Shaping a nanobody against an ABC transporter ATP-binding protein

The nanobody covers a largely hydrophobic surface, formed by helices, strands and loops, on an ABC transporter ATP-binding protein from a Vulcanimicrobiota bacterium. All structures and binding outcomes here come from a prediction model, and none has been measured.

Target sequence: MAAPVQLIHVFKSYVDPPVYIVDDFSLSINENEFFCLVGPSGCGKSTVLKLIAGILTPTKGELVRPARVGMVFQSYALLPWLTVQGNIEFAARMQGFDSDKVDAVTQRYLKMVHLEGYAARYPRELSGGQRQRVGIARALAIEEEVLLLDEPFSALDPVIVDELHQNLLEIWKATNKTIIMISHHFEEAVLLADRIGVMCDGALKEIIDVSLPRPRTEEQAPFMLEVKKLRSCLTPAP

Starting nanobody: QVQLVESGGGLVQAGGSLRLSCAASGSLDDVVLVGWYRQAPGKQRELVAAIFFVPSTYYADSVKGRFTLSRDNAKNTVYLQMNSLKPEDTAVYYCNVNGEGQYWGQGTQVTVSS

Predicted structure:
Amino acid sequence: MAAPVQLIHVFKSYVDPPVYIVDDFSLSINENEFFCLVGPSGCGKSTVLKLIAGILTPTKGELVRPARVGMVFQSYALLPWLTVQGNIEFAARMQGFDSDKVDAVTQRYLKMVHLEGYAARYPRELSGGQRQRVGIARALAIEEEVLLLDEPFSALDPVIVDELHQNLLEIWKATNKTIIMISHHFEEAVLLADRIGVMCDGALKEIIDVSLPRPRTEEQAPFMLEVKKLRSCLTPAP
Amino acid sequence: QVQLVESGGGLVQAGGSLRLSCAASGSLDDVVLVGWYRQAPGKQRELVAAIFFVPSTYYADSVKGRFTLSRDNAKNTVYLQMNSLKPEDTAVYYCNVNGEGQYWGQGTQVTVSS
């Protein structure tokens, strides 16, 4: 099967004459893979994600992507005039599902993200973690094969993040999604991903296969070796 | 920061057309939803039309087939083409952007006479 997402010598500039935020970036992401892109702030990770989402068009190069993708934004980006249920239903309706299907997918994904009891609440009544779970359920409700996550855990209290990581892995296994996630945290990427791309200054520096079997813990010596490999990709050698 | 400026409102006879424009100062690239709301006297603000990313366009039932939302990324501008206008379309129309934050324009008056 052809890979659902391919970037082939992709460049992106927001200005003319060009200044490339994404600079000769090539990447192929496998079906049903959990892929994570890591790197310093401002290196172009979010621009790559937006290119895959179809929000941006490459300045040059070739891009193969699905017509529609599920997306979870770093900001809350929930519709504040709609309830939790309303936010999820809105996405399902935009997909063109009939009312019975809208109801079914809404209840399914509320259950999957453990928010059944919060259906009638508004985004302002939710914790940061709960808002992110609504975002995930909304993205899942369109039932597309690719799910994009833009730093989905970066603003959350570390105490709750482990539970959310486990929930995301359960969702991934249950739905057979291809996941593309942006993270600043090397440990998080090693915990979750099949492969990790290291990006710096608009370019892909390296792709690392994570060979550790799941479940993974940071207490394993091989785990920390993987993290060290990632860090060394961004650190100049003496 | 995004600043929004609406234009194109005015007085029009029933059955007529208007085109509303919303010009943004700043990038619309990080935006989840761009749309138009309206607020008639004594009523709550309601969503009329919106572009939701992954790219879907929403229209309220009351305007489907009559209104068309479009976006010109080169000009950082969103348009609402309003055809076959009715007196019940009379309202102040607001441009709204949701993304990293929520931003509103000042509003533009649309008045449809019978």

Numbering is sequential along each chain and follows no antibody scheme. Mutations are always in the binder, and the residues they touch are the target's. Each step is compared with the working design, the best so far, which is replaced only when a variant ranks higher.

Problem 1. In CDR2, Phe52 lies against target Phe90, Ala91 and Met94, and Phe53 against Ile55 and Phe73. What does p.Phe52Ile/p.Phe53Leu do?

Solution. The variant is a poorer predicted binder. Neither new residue can be placed reliably, but smaller aliphatic side chains may fill this surface less well than rings.

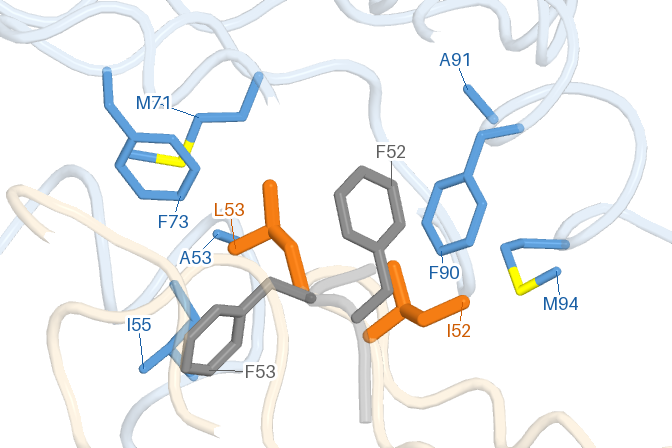
Mutations p.Phe52Ile/p.Phe53Leu, with old side chains gray, new ones orange, and target residues including Phe73, Phe90 and Met94 blue. Only one of the repeated predictions is pictured each time, with dashes for its possible hydrogen bonds; a bond that most other predictions lack is treated as absent in the text.

Problem 2. Ser56 in CDR2 only grazes target Met94. How does p.Ser56Val fare?

Solution. It ranks about level. The valine's position is uncertain, and added hydrophobicity alone shows no benefit.

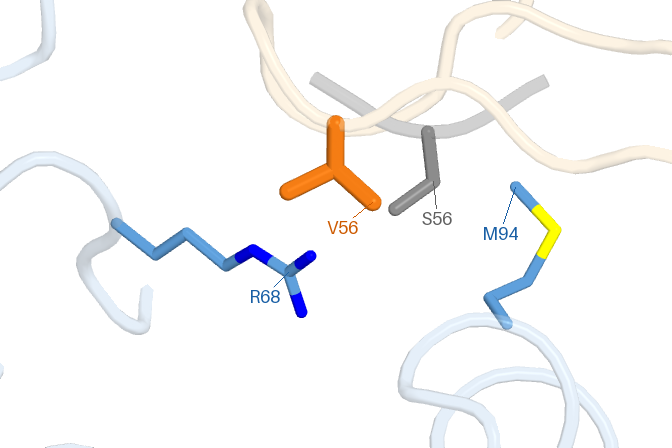
Mutation p.Ser56Val beside target Arg68 and Met94.

Problem 3. In CDR1, Asp29 brushes target Lys50, while Val32 rests on Phe73 and Ala77. What follows from p.Asp29Trp/p.Val32Trp?

Solution. The ranking hardly moves. Trp29 meets target Tyr14 and Leu56 and makes a backbone hydrogen bond to Lys50, while Trp32 adds Leu78 and Leu79 to the valine's partners. Binder Val54 loses target Val69. The contacts do not explain why broader packing brings no gain.

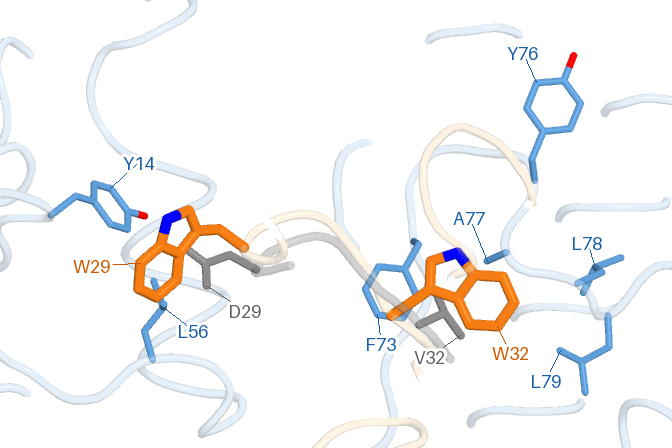
Mutations p.Asp29Trp/p.Val32Trp among target Tyr14, Leu56, Phe73 and Leu79.

Problem 4. Leu33 in CDR1 touches target Phe90, and Phe53 touches Ile55 and Phe73. What is the effect of p.Leu33Ile/p.Phe53Tyr?

Solution. Predicted binding is about the same. Neither residue has a dependable pose, though keeping one aliphatic and the other aromatic may explain the tolerance.

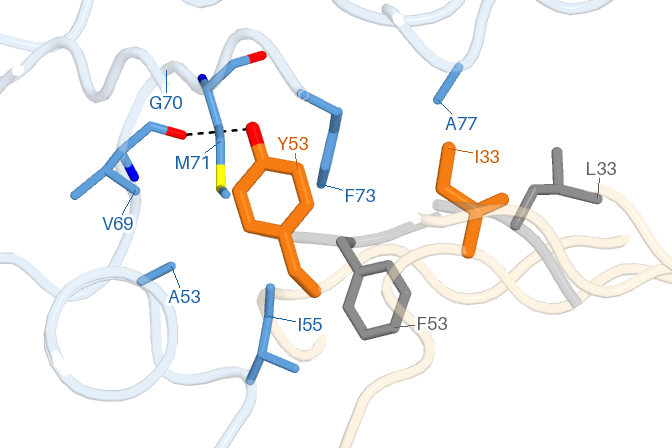
Mutations p.Leu33Ile/p.Phe53Tyr near target Ile55, Met71 and Phe73.

Problem 5. Val32 sits on target Phe73 and Ala77, and Ser56 just reaches Met94. Where does p.Val32Ile/p.Ser56Asn rank?

Solution. It roughly ties with the working design. Ile32 keeps only Ala77, Asn56 skims Gln95, and binder Val54 loses target Val69. The lost contacts may be minor or offset.

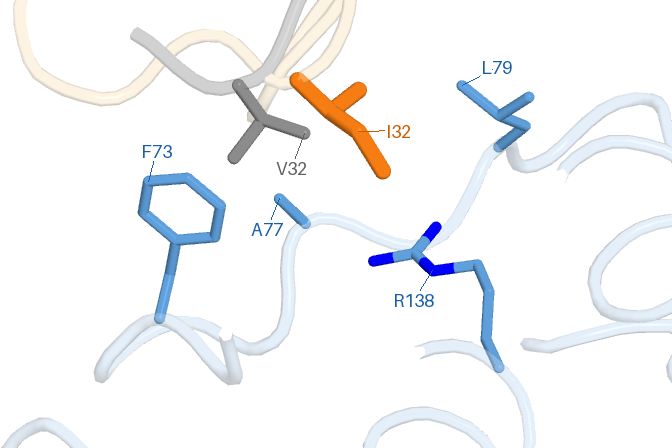
Mutation p.Val32Ile with target Phe73, Ala77 and Leu79.

Problem 6. Phe52 covers target Phe90, Ala91 and Met94, and Tyr58, also in CDR2, shares Met94. What happens with p.Phe52Gly/p.Tyr58Phe?

Solution. The modelled interface deteriorates, and both placements are uncertain. Removing the Phe52 ring is the likelier cause, although this step cannot separate the mutations.

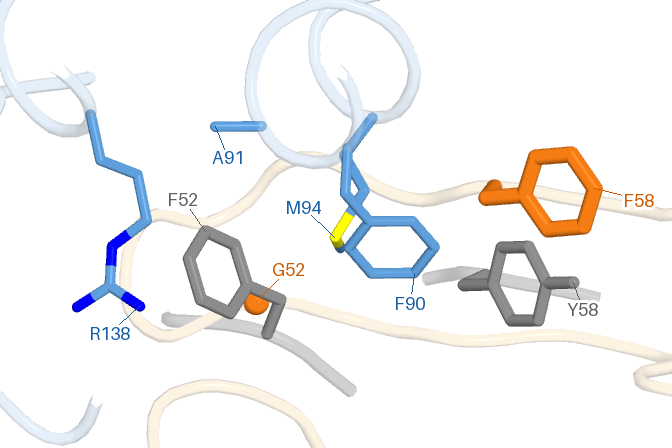
Mutations p.Phe52Gly/p.Tyr58Phe facing target Phe90, Ala91 and Met94.

Problem 7. Ser56 has only glancing contact with target Met94, as does Glu100 in CDR3 with Ser75. Does p.Ser56Tyr/p.Glu100Asp change the ranking?

Solution. Not appreciably. Tyr56 lies along target Arg68, Met94 and Gln95 and hydrogen bonds to the backbone of the last two, while Asp100 stays marginal at Ser75. Again, added contacts are no guide to the outcome.

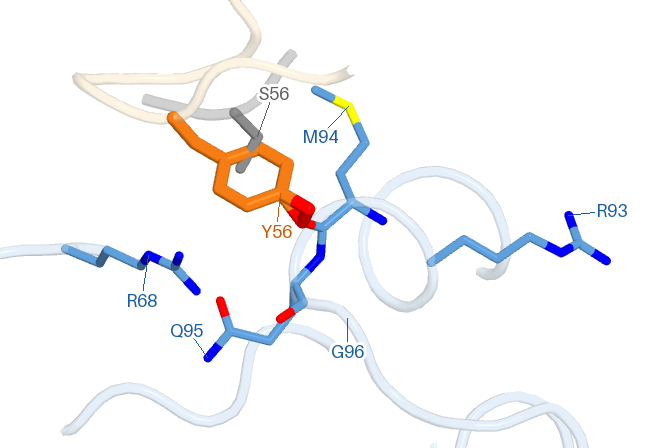
Mutation p.Ser56Tyr beside target Arg68, Met94 and Gln95.

Problem 8. Asn98 in CDR3 leans on target Trp81. What comes of p.Asn98Gly?

Solution. The two designs are comparable by the score. The glycine cannot be located with confidence, but the result suggests that the asparagine side chain contributes little.

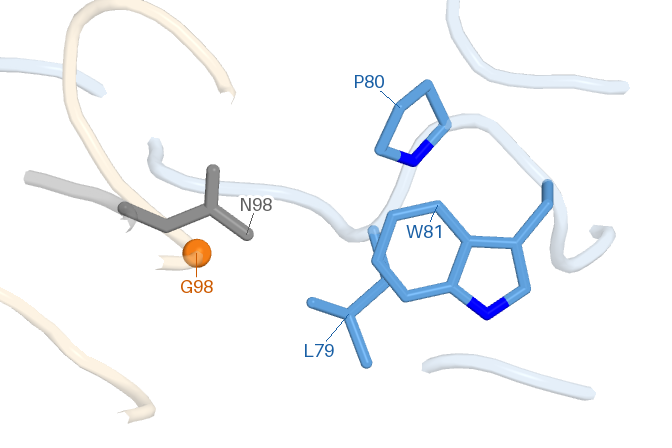
Mutation p.Asn98Gly near target Leu79, Pro80 and Trp81.

Problem 9. Asp29 lightly touches target Lys50, and Gln102 in CDR3 skirts Pro80 and Trp81. How does p.Asp29Asn/p.Gln102Arg compare?

Solution. It ranks lower, with no reliable geometry for either residue. Losing a negative charge near the lysine could be responsible, as could introducing a long, charged arginine.

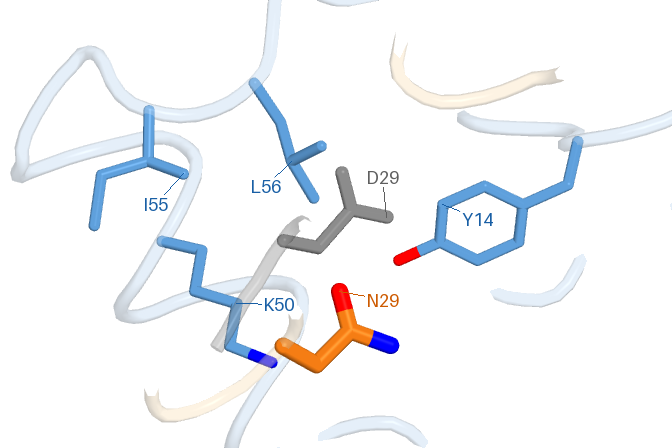
Mutation p.Asp29Asn with target Tyr14, Lys50 and Ile55.

Problem 10. Phe53 presses on target Ile55 and Phe73, while Pro55 in CDR2 scarcely meets Ala67. What does p.Phe53Leu/p.Pro55Gly do?

Solution. The variant is inferior by the score, so the starting sequence remains the working design. The new contacts are unclear. Both variants with Leu53 fall behind, hinting that the ring matters, though glycine might also loosen the loop.

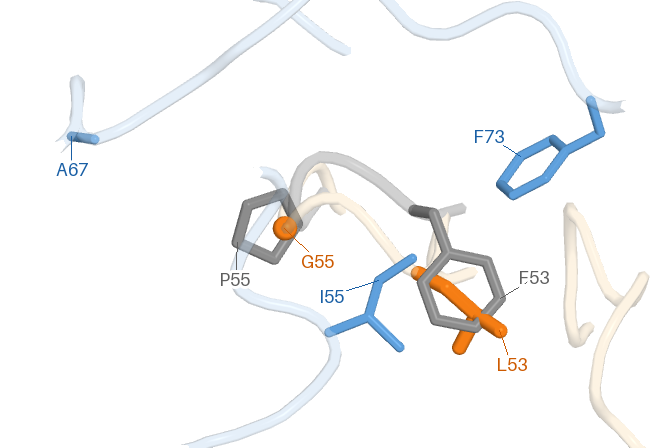
Mutations p.Phe53Leu/p.Pro55Gly near target Ile55, Ala67 and Phe73.

Problem 11. Pro55 makes only that faint contact with target Ala67. How does p.Pro55Gln fare?

Solution. It is a better predicted binder and becomes the working design. Gln55 rests against target Arg68 and hydrogen bonds to the Val69 backbone, while binder Val54 loses its Val69 contact. An amide can donate hydrogen bonds that proline cannot, which plausibly explains the gain.

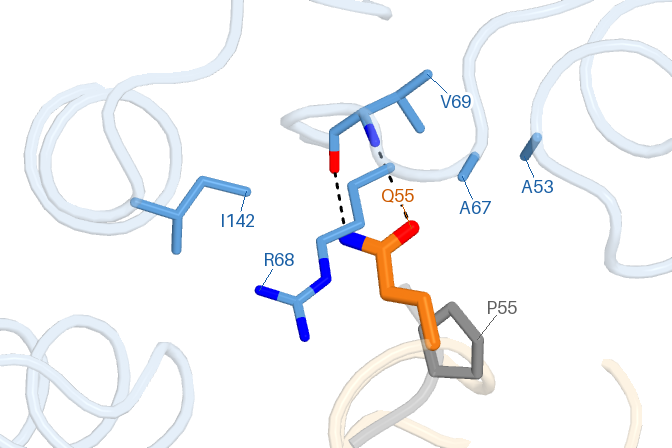
Mutation p.Pro55Gln beside target Ala67, Arg68 and Val69.

Problem 12. Ser56 now contacts target Met94 and hydrogen bonds to Gln95, and Asn98 lies on Leu79 and Trp81. What follows from p.Ser56Ile/p.Asn98Val?

Solution. The modelled interface improves, and both mutations are kept. Ile56 reaches target Arg68, Met94 and Ile142, while Val98 retains Leu79 and Trp81. Elsewhere, binder Asp29 forms a salt bridge with target Lys50, and binder Asp30 approaches the like charge of target Asp150. Nonpolar side chains probably suit the mostly hydrophobic neighbours of positions 56 and 98, but neither mutation can be credited alone.

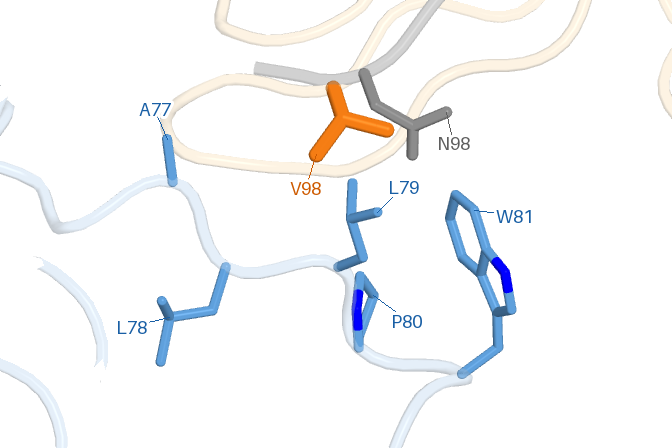
Mutation p.Asn98Val with target Leu79, Pro80 and Trp81.

Problem 13. Leu28 in CDR1 has no consistent target contact, and Tyr58 rests on target Met94. Where does p.Leu28Ile/p.Tyr58Phe rank?

Solution. It ranks far higher, and both mutations carry forward. Ile28 still lacks a steady partner and Phe58 still meets Met94, so their own contacts do not explain the gain. Binder Asp30 now touches target Phe73 and hydrogen bonds to the backbone and side chain of Ser75, while binder Asp29 leaves target Ile55 and Lys50, giving up its salt bridge. CDR1 may have settled into a better position.

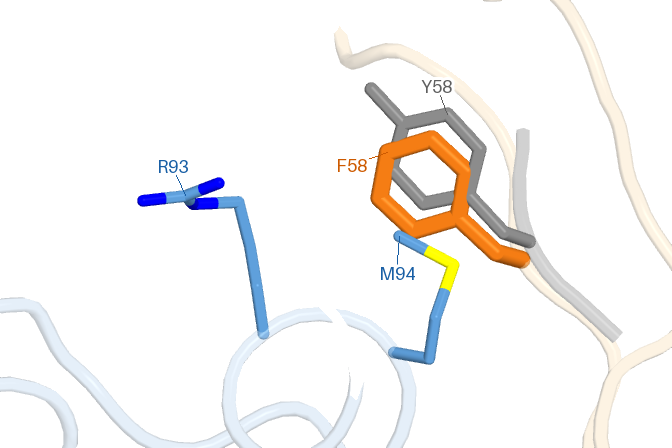
Mutation p.Tyr58Phe beside target Arg93 and Met94.

Problem 14. Phe52 now touches target Arg138 as well as Phe90, Ala91 and Met94. What is the effect of p.Phe52Ile?

Solution. The variant is a far poorer predicted binder and is dropped. Ile52 keeps only Phe90 and Met94. Among other shifts, binder Phe53 trades target Gly70 and Met71 for Phe90 and Ala91, and binder Leu47 loses target Met94. This single mutation isolates Phe52, whose ring seems both to fill space and to hold its neighbours in place.

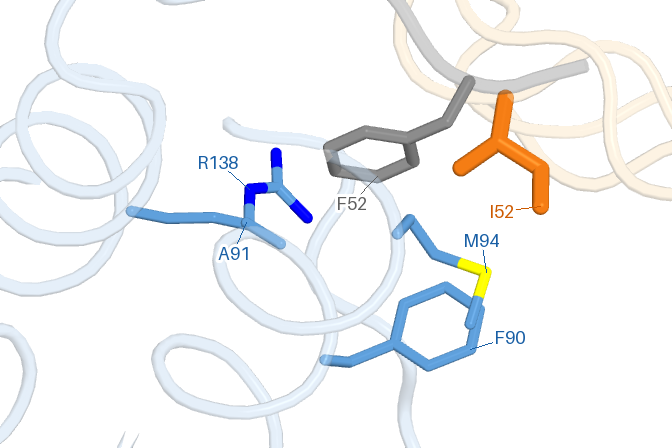
Mutation p.Phe52Ile facing target Phe90, Ala91, Met94 and Arg138.

Problem 15. Phe52 has those same partners, and Val54 in CDR2 sits on target Gly54 and Ile55. What happens with p.Phe52Leu/p.Val54Ile?

Solution. The modelled interface deteriorates, and the working design stands. Leu52 keeps Ala91 and Met94, and Ile54 only Ile55. Binder Leu47 again loses target Met94, and new contacts, including a hydrogen bond from binder Gln55 to the target Ala53 backbone, do not compensate. The missing ring is the probable cause, though Ile54 may contribute.

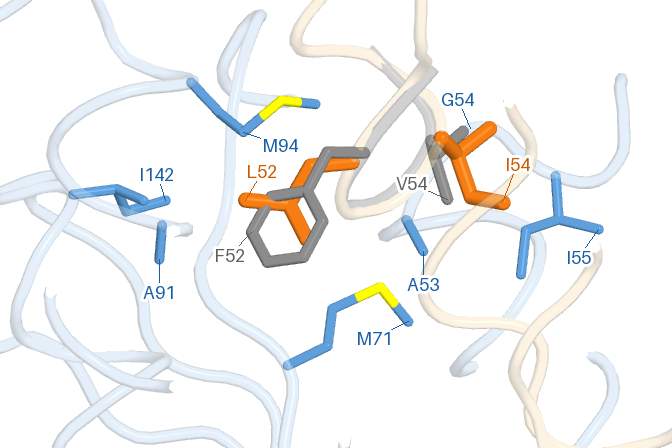
Mutations p.Phe52Leu/p.Val54Ile among target Gly54, Ile55, Ala91 and Met94.

The best design comes from step 13. It carries p.Leu28Ile/p.Pro55Gln/p.Ser56Ile/p.Tyr58Phe/p.Asn98Val, ranks far above the start and has a confidently predicted interface.

Final nanobody: QVQLVESGGGLVQAGGSLRLSCAASGSIDDVVLVGWYRQAPGKQRELVAAIFFVQITFYADSVKGRFTLSRDNAKNTVYLQMNSLKPEDTAVYYCNVVGEGQYWGQGTQVTVSS

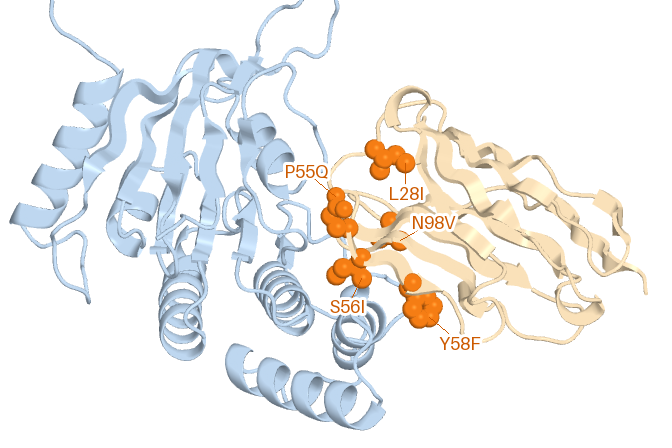
The final complex, with the target pale blue, the binder pale orange and side chains that differ from the start as orange spheres.

The predictions favor an aromatic core in CDR2: Phe52 against target Phe90, Ala91, Met94 and Arg138, and probably a ring at 53 against target Met71, Phe73 and Ile142. They also favor glutamine over proline at 55, although it ends up touching only target Ala67. Around this core, binder Ile56 and Phe58 cover target Met94, and binder Val98 meets target Leu79 and Trp81. These nonpolar choices, like Ile28, are supported only in pairs. Binder Asp30 supplies hydrogen bonds to target Ser75. The predictions argue against aliphatic residues or glycine at 52 and, less firmly, against leucine at 53 or Asn29 combined with Arg102. Bulky aromatics at 29, 32 or 56 add contacts without a predicted benefit.